The binder covered a largely hydrophobic surface of the ATP synthase epsilon chain, formed by β-strands and their adjoining loops, with charged and polar side chains among the nonpolar ones. It was a 63-residue minibinder that met this surface with its second and third helices.

Target sequence: MSTVHTDIVTPAGKVYEGDVHMVCVRSKDGELGILPNHLPIVAPLEIALVRLKHEDEKIVDYVAVHGGFIQVSRKSITILSEAAELKADIDVARAEKAKAEAEEQLNTLHETSEGYEEAHLKLKRSELRLSTAAIDDSIPEA

Starting binder sequence: GLDPKNATPAEADAIIDDFIRNDGQNDEPILRMGYFIRRIVDAGNYKIAVRIFLKLAAHIRSR

In silico complex, binder last:
């Protein structure tokens, strides 16, 4: 029944703004499902899918969030991230290329090499983009 | 102090670095820093809000 105002913001501006019934995020400590009137929290977020469920729970918005920070208050939820993309805005071809590049880098770099962790993050970001873009938000039946 | 709309990177760094050094060990001050960041978002200064938040998030992950 109730909703909470939710913003997803990057340095370039707001990627998402809406009144939603639940925000599902992944923090360092696990997954959180945040409903209206949730106790105030502030927590870092992993590179992971954010799901924004509308009051009609059949309608879900999907946003790839590349690490970040969630601030929950009584009046609003704010997600801040260096980069975030709506499902529909994800460039799949670019994400596939980035994944292939990251895999090549990880295959040639030793785990202790300079640049290994950056390549691993590049892989995580590209995998998130691809999995988010691939979400089937319809129900195909035989 | 800080003017959310017109805050500069140097002002942002000074605030968050001082916070991490002195106050960032406890949950209540961290929650208040989150509300402070939201004021910067509301003023439309997204670059500064994200700058402060990235440092805060790194700090929380490290403790």
């Amino acid at each position: 029944m109730s909703t909470v105002h939710t913003d997803i913001v990057t340095p370039a501006g707001k990627v998402y703004e809406g009144d939603v019934h639940m925000v599902c995020v992944r923090s360092k400590d696990g997954e959180l499902g945040i409903l209206p009137n949730h106790l105030p929290i502030v927590a870092p977020l992993e590179i992971a899918l954010v799901r924004l469920k509308h009051e009609d729970e059949k309608i879900v918005d999907y946003v790839a969030v590349h690490g970040g920070f969630i601030q929950v208050s009584r009046k609003s939820i704010t997600i801040l991230s260096e980069a975030a993309e709506l499902k529909a805005d994800i460039d799949v071809a670019r994400a596939e290329k980035a994944k292939a590049e990251a895999e090549e880098q990880l295959n040639t770099l030793h785990e202790t090499s300079e640049g290994y962790e950056e390549a691993h993050l590049k892989l995580k970001r590209s995998e998130l983009r691809l999995s988010t873009a691939a979400i089937d938000d319809s129900i195909p039946e035989a | 102090g800080l003017d959310p709309k017109n805050a500069t990177p140097a002002e942002a760094d000074a605030i968050i670095d001082d916070f991490i050094r002195n106050d960032g060990q406890n949950d209540e001050p961290i929650l208040r820093m989150g509300y402070f960041i939201r004021r910067i978002v509301d003023a439309g200064n997204y670059k500064i809000a994200v700058r402060i938040f990235l440092k805060l998030a790194a700090h929380i992950r490290s403790r």

All structures and effects on binding described here were inferred by computation, and none was measured. Each step altered the parent, meaning the best design up to that point, and was compared with it.

Step 1 combined p.Ile30Tyr and p.Val50Lys. In helix 2 of the binder, Ile30 had rested on target Val42, while Val50 in helix 3 had lain against target Thr10 and Pro11. The variant was a poorer predicted binder and was set aside. It could not be placed reliably on the target. Burying a lysine's charge may have been costly, but the bulkier tyrosine could also have contributed.

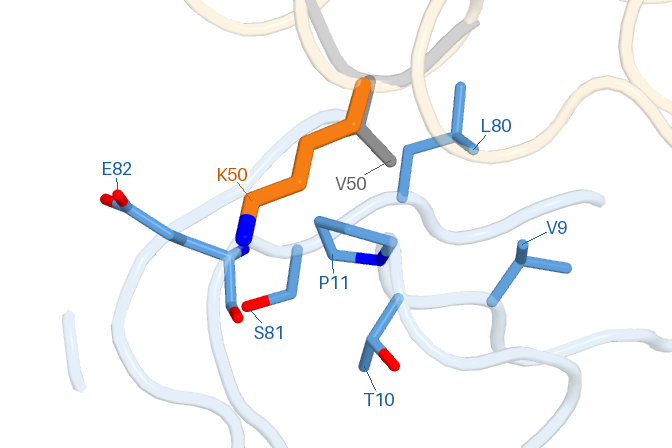
Substitution p.Val50Lys is overlaid on the parent's pose, with the old side chain gray, the new one orange and target residues, including Thr10, Pro11 and Leu80, blue. Throughout, dashed lines are the polar contacts of just the one model drawn; only those that persist from model to model count as bonds in the text.

Step 2 made p.Arg38Val in helix 2, replacing an arginine that formed a salt bridge with target Asp7 and both touched and hydrogen-bonded to target Thr78. Predicted binding was about the same, and the parent stayed. Valine leaned on target Gln71 and Thr78, so its packing may have offset the lost polar interactions.

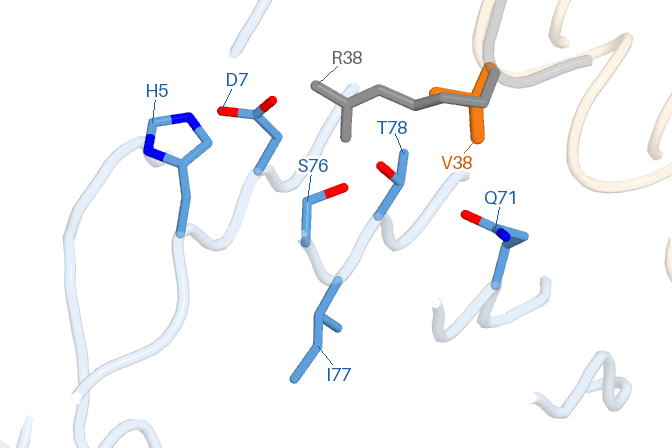
Substitution p.Arg38Val is shown with target Asp7, Gln71 and Thr78.

Step 3 paired p.Tyr35Thr with p.Phe53Leu. The tyrosine, in helix 2, had contacted target Gln71 and Ser73, and the phenylalanine, in helix 3, had covered target Gly68, Phe69, Leu80 and Ser81. The result was a comparable predicted binder, which was not carried forward. Threonine only grazed target Gln71, while leucine still reached target Phe69 and Leu80. Neither aromatic ring seemed essential, although opposing effects could have cancelled.

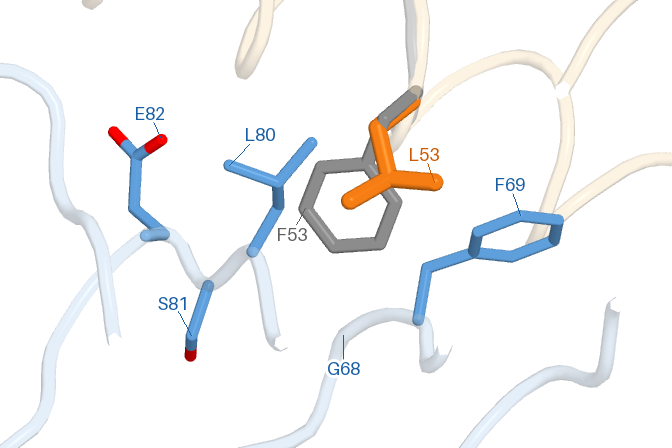
Substitution p.Phe53Leu appears beside target Gly68, Phe69, Leu80 and Ser81.

Step 4 introduced p.Tyr46Glu and p.Ala57Ser in helix 3. The tyrosine had spread across target Val9, Pro11, Gly13 and Lys14, and the alanine had brushed target Pro44, Gly68 and Phe69. This pair gave a poorer predicted binder. No dependable pose emerged. Both substitutions added polarity near nonpolar target groups, a plausible cost that could not be assigned to either alone.

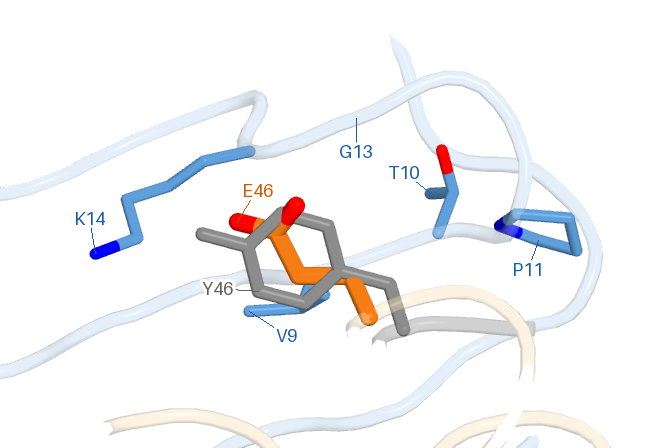
Substitution p.Tyr46Glu is drawn with target Val9, Pro11, Gly13 and Lys14.

Step 5 tested p.Leu31Ile in helix 2, where leucine had lain along target Pro40, Ile41 and Val42. The variant was neither a better nor a poorer predicted binder, so leucine remained. Of those partners, isoleucine kept only Pro40. Elsewhere, binder Val50 gained target Leu80 and binder Ala57 gained target Phe69, while binder Phe53 lost target Gly68 and Ser81. The gains and losses apparently balanced.

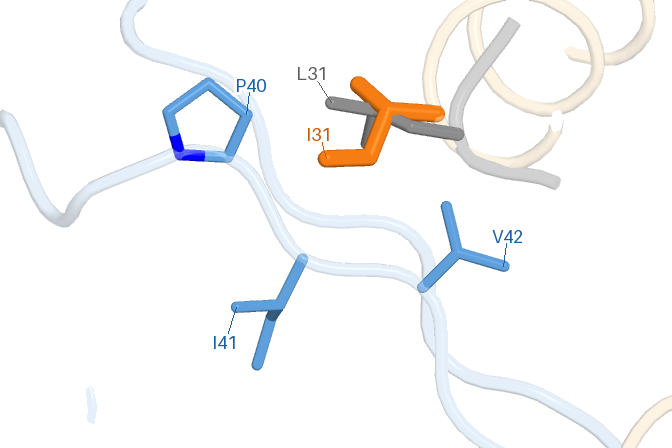
Substitution p.Leu31Ile is shown with target Pro40, Ile41 and Val42.

Step 6 was p.Val50Glu alone, at the valine that sat against target Thr10 and Pro11. It made the design a poorer predicted binder. The modelled complex was too uncertain to supply contacts. A carboxylate is expensive to strip of water, and together with the lysine variant this suggested that the site suited a nonpolar side chain better than either charge.

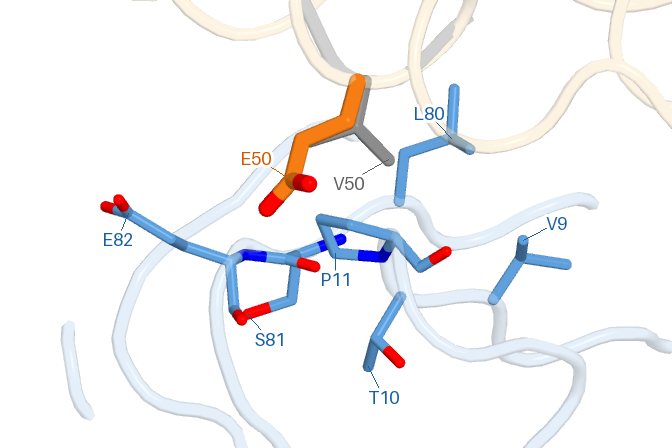
Substitution p.Val50Glu is overlaid on the parent's pose near target Thr10, Pro11, Leu80 and Glu82.

Step 7 joined p.Tyr46Glu to p.Lys47Ile. Both original residues had touched target Pro11, and the tyrosine also reached target Val9, Gly13 and Lys14. A poorer predicted binder resulted, with no trustworthy placement on the target. Loss of the broad tyrosine ring was a possible cause shared with step 4, but a second substitution accompanied it each time.

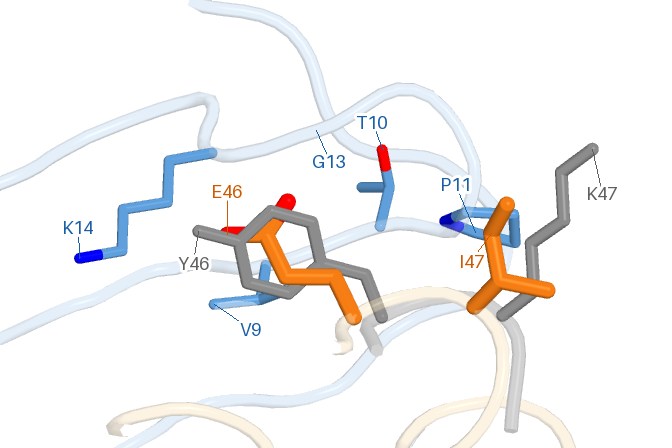
Substitutions p.Tyr46Glu and p.Lys47Ile appear with target Val9, Pro11, Gly13 and Lys14.

Step 8 applied p.Tyr35Ile and p.Tyr46Gln, replacing the tyrosine beside target Gln71 and Ser73 and the one over target Val9, Pro11, Gly13 and Lys14. Relative to the parent, this was a poorer predicted binder. Its bound position was unresolved. Glutamine is neutral, so the pattern at binder position 46 fitted a loss of aromatic packing better than a charge effect alone, though no variant isolated it.

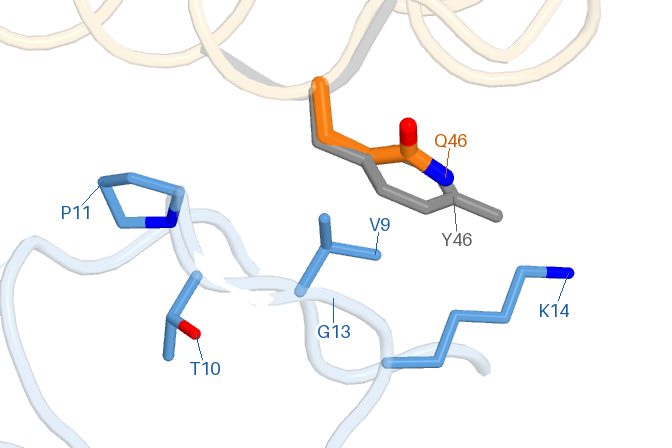
Substitution p.Tyr46Gln is overlaid on the parent's pose beside target Val9, Pro11 and Lys14.

Step 9 made p.Phe53Gln, exchanging the ring that covered target Gly68, Phe69, Leu80 and Ser81 for a flexible amide. The variant was a far better predicted binder and became the parent. Glutamine retained target Phe69 and Leu80, binder Val50 gained target Glu82, and binder Tyr35 lost target Gln71. The ring may have been too bulky for helix 3 to settle well. Leucine had brought no gain in step 3, perhaps because of its branched shape or the accompanying substitution.

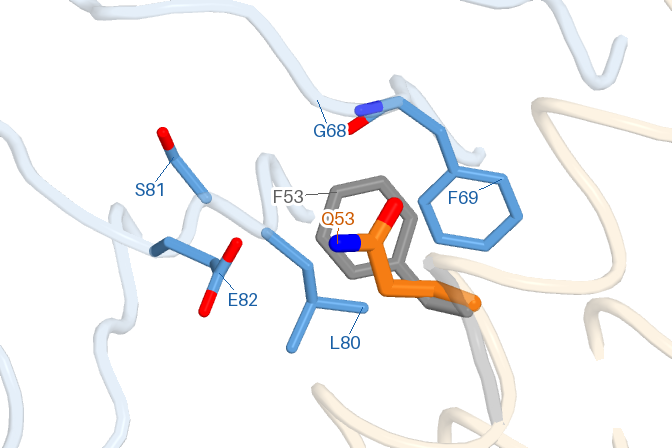
Substitution p.Phe53Gln is drawn with target Gly68, Phe69, Leu80 and Glu82.

Step 10 tested p.Ile60Tyr near the end of helix 3, where isoleucine had rested on target Pro44. This produced a much poorer predicted binder. Tyrosine found no consistent partner. Binder Gln53 gained a hydrogen bond to target Gln71, and binder Leu54 and Ala57 met target Phe69, but binder Leu31, Tyr35 and Tyr46 lost target Ile41, Ser73 and Pro11, respectively. The larger ring probably could not take isoleucine's place, and the interface shifted.

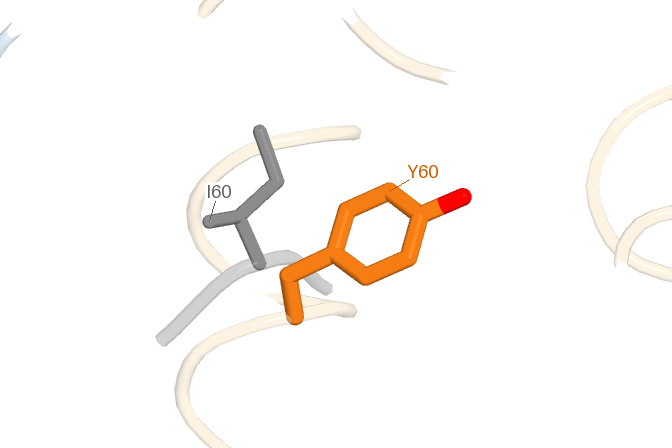
Substitution p.Ile60Tyr is shown with the parent overlaid on the new pose and no target residue near enough to draw.

Step 11 introduced p.Arg38Thr. In this parent, the arginine paired with target Asp7, hydrogen-bonded to and rested on target Thr78, and lay near the like charge of target Lys14. The design became a far poorer predicted binder. It had no reliable pose. Losing the salt bridge could not be the whole explanation, since valine had been tolerated in step 2. Threonine may have offered less compensating nonpolar packing, or this parent may have depended more on arginine.

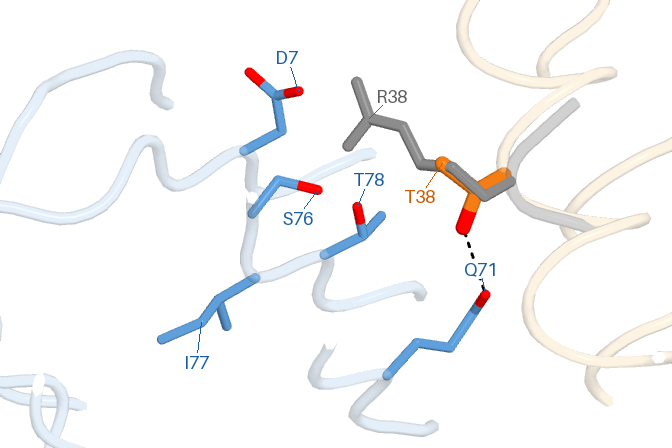
Substitution p.Arg38Thr appears beside target Asp7, Gln71 and Thr78.

Step 12 was p.Gly34Ser, at a helix 2 glycine that only skimmed target Val42 and Gln71. The outcome was a much poorer predicted binder. Serine pressed against target Gln71, and binder Ala57 and Ile60 gained target Phe69, while binder Leu31 lost target Ile41 and binder Val50 lost target Glu82. Even a small side chain here may have prevented the close approach that glycine allowed.

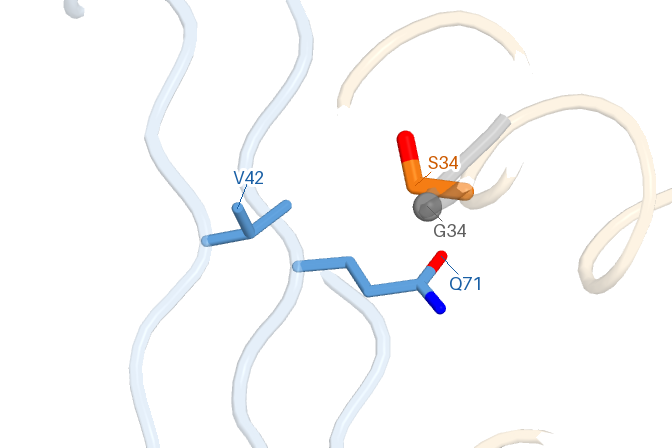
Substitution p.Gly34Ser is shown with target Val42 and Gln71.

Step 13 combined p.Tyr35Glu and p.Gln53Ala. The tyrosine had contacted target Ser73, and the glutamine target Phe69 and Leu80. Together they yielded a far better predicted binder, and both were carried forward in the new parent. Glutamate scarcely reached target Gln71, whereas alanine kept both of glutamine's partners. Binder Val50, Leu54 and Ala57 gained target Val9, Gly68 and Phe69, respectively, and binder Ile30 drew back from target Val42. A small, helix-favoring alanine may have let helix 3 sit closer, but its contribution could not be separated from the glutamate's.

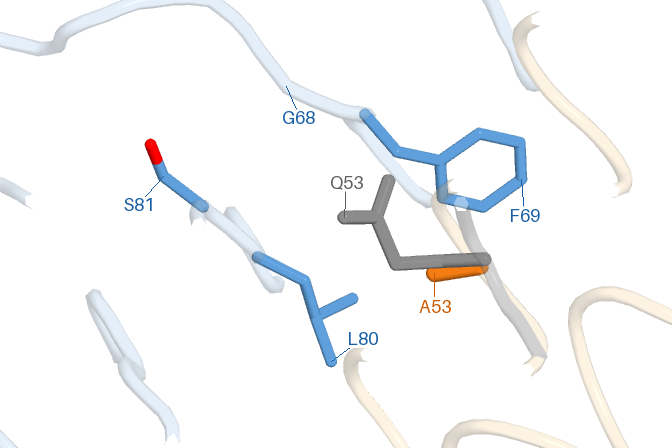
Substitution p.Gln53Ala is drawn with target Gly68, Phe69, Leu80 and Ser81.

Step 14 made p.Ile30Leu, at a residue by then in only glancing contact with target Val42. The variant was an equivalent predicted binder and was not adopted. Leucine met the same valine just as lightly, and binder Arg38 lost its packing against target Thr78. The position seemed too peripheral for the choice between isomers to matter.

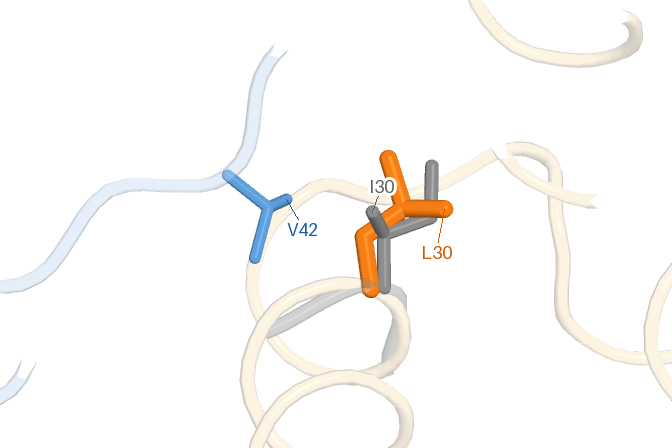
Substitution p.Ile30Leu appears next to target Val42.

Step 15 paired p.Glu35Asn with p.Arg61Glu. The glutamate had grazed target Gln71. The arginine, in helix 3, had rested on target Pro44, hydrogen-bonded to the backbone of target Leu45 and formed a salt bridge with target Glu46. Predicted binding hardly moved, and the parent was retained. Asparagine hydrogen-bonded to target Gln71, while the new glutamate kept target Pro44 but sat near the like charge of target Glu46. Either the new bond offset the losses, or the arginine's polar contacts had contributed little.

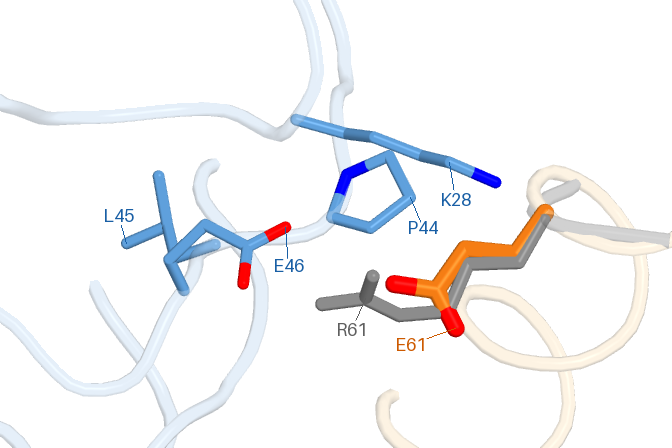
Substitution p.Arg61Glu is shown with target Lys28, Pro44, Leu45 and Glu46.

Step 16 tested p.Arg61Asp alone, replacing the same arginine at target Pro44, Leu45 and Glu46. It left a similar predicted binder, and the parent stood. Aspartate kept only the contact with target Pro44. This supported the idea that the salt bridge and backbone hydrogen bond added little, as is common where water competes for polar groups.

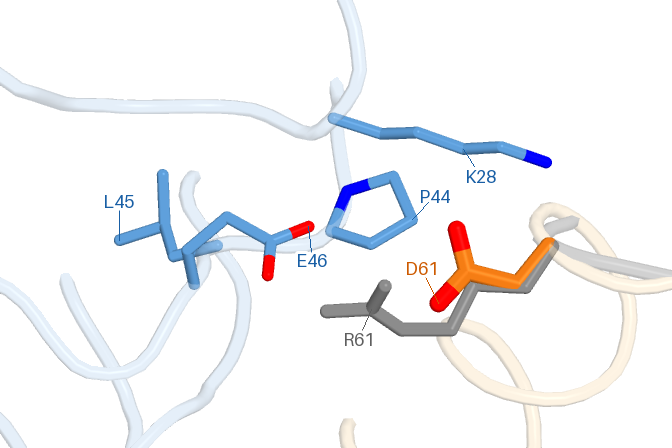
Substitution p.Arg61Asp is drawn with target Lys28, Pro44, Leu45 and Glu46.

Step 17 introduced p.Ala49Phe and p.Ala57Tyr in helix 3. The first alanine had just reached target Leu80, and the second had nestled against target Pro44 and Phe69. The pair made a far poorer predicted binder. No credible bound arrangement was obtained. Large rings probably lacked room between the helix and the target, although either substitution could have been responsible.

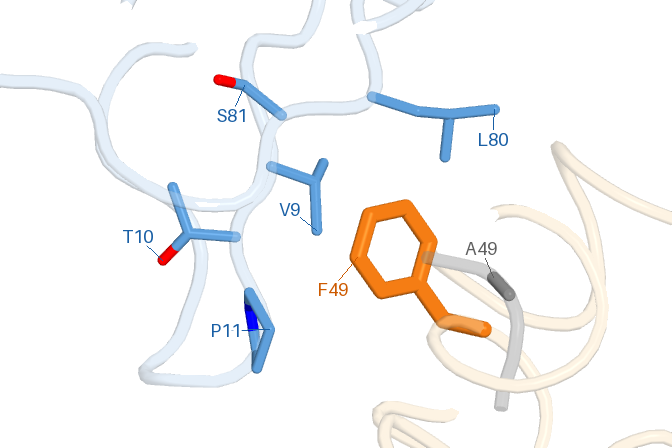
Substitution p.Ala49Phe appears with target Val9, Pro11 and Leu80.

The best design overall came from step 13. It differed from the start by p.Tyr35Glu and p.Phe53Ala and was a far better predicted binder, with a confidently modelled interface.

Final binder sequence: GLDPKNATPAEADAIIDDFIRNDGQNDEPILRMGEFIRRIVDAGNYKIAVRIALKLAAHIRSR

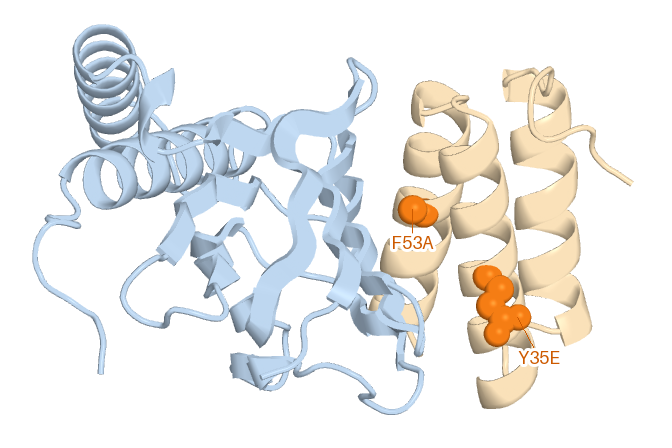
The whole final complex is shown with the target pale blue, the binder pale orange and the side chains that differ from the start as orange spheres.

On this target, the predictions favored a binder with small side chains at the center of its contact face. Binder Ala53 and Ala57 lay against the patch formed by target Phe69, Leu80 and Pro44, supported by binder Ile37, Leu54, Leu56 and Ile60, and glycine was preferred to serine at binder position 34. Around target Val9 and Pro11, the favored designs kept a nonpolar Val50 and an aromatic Tyr46 on the binder, though the evidence for tyrosine came only from paired substitutions. Binder Leu31 covered target Pro40 to Val42, with isoleucine tolerated, and binder Arg38 engaged target Asp7 and Thr78, with valine tolerated in the starting design.

Binder position 61 accepted either charge, position 30 accepted leucine, and position 35 did not appear to need a ring. The predictions disfavored charge at binder position 50, threonine at 38, tyrosine at 60, phenylalanine at 53, and aromatic residues at 49 and 57 together. Overall, they favored a close, mostly nonpolar fit over added bulk.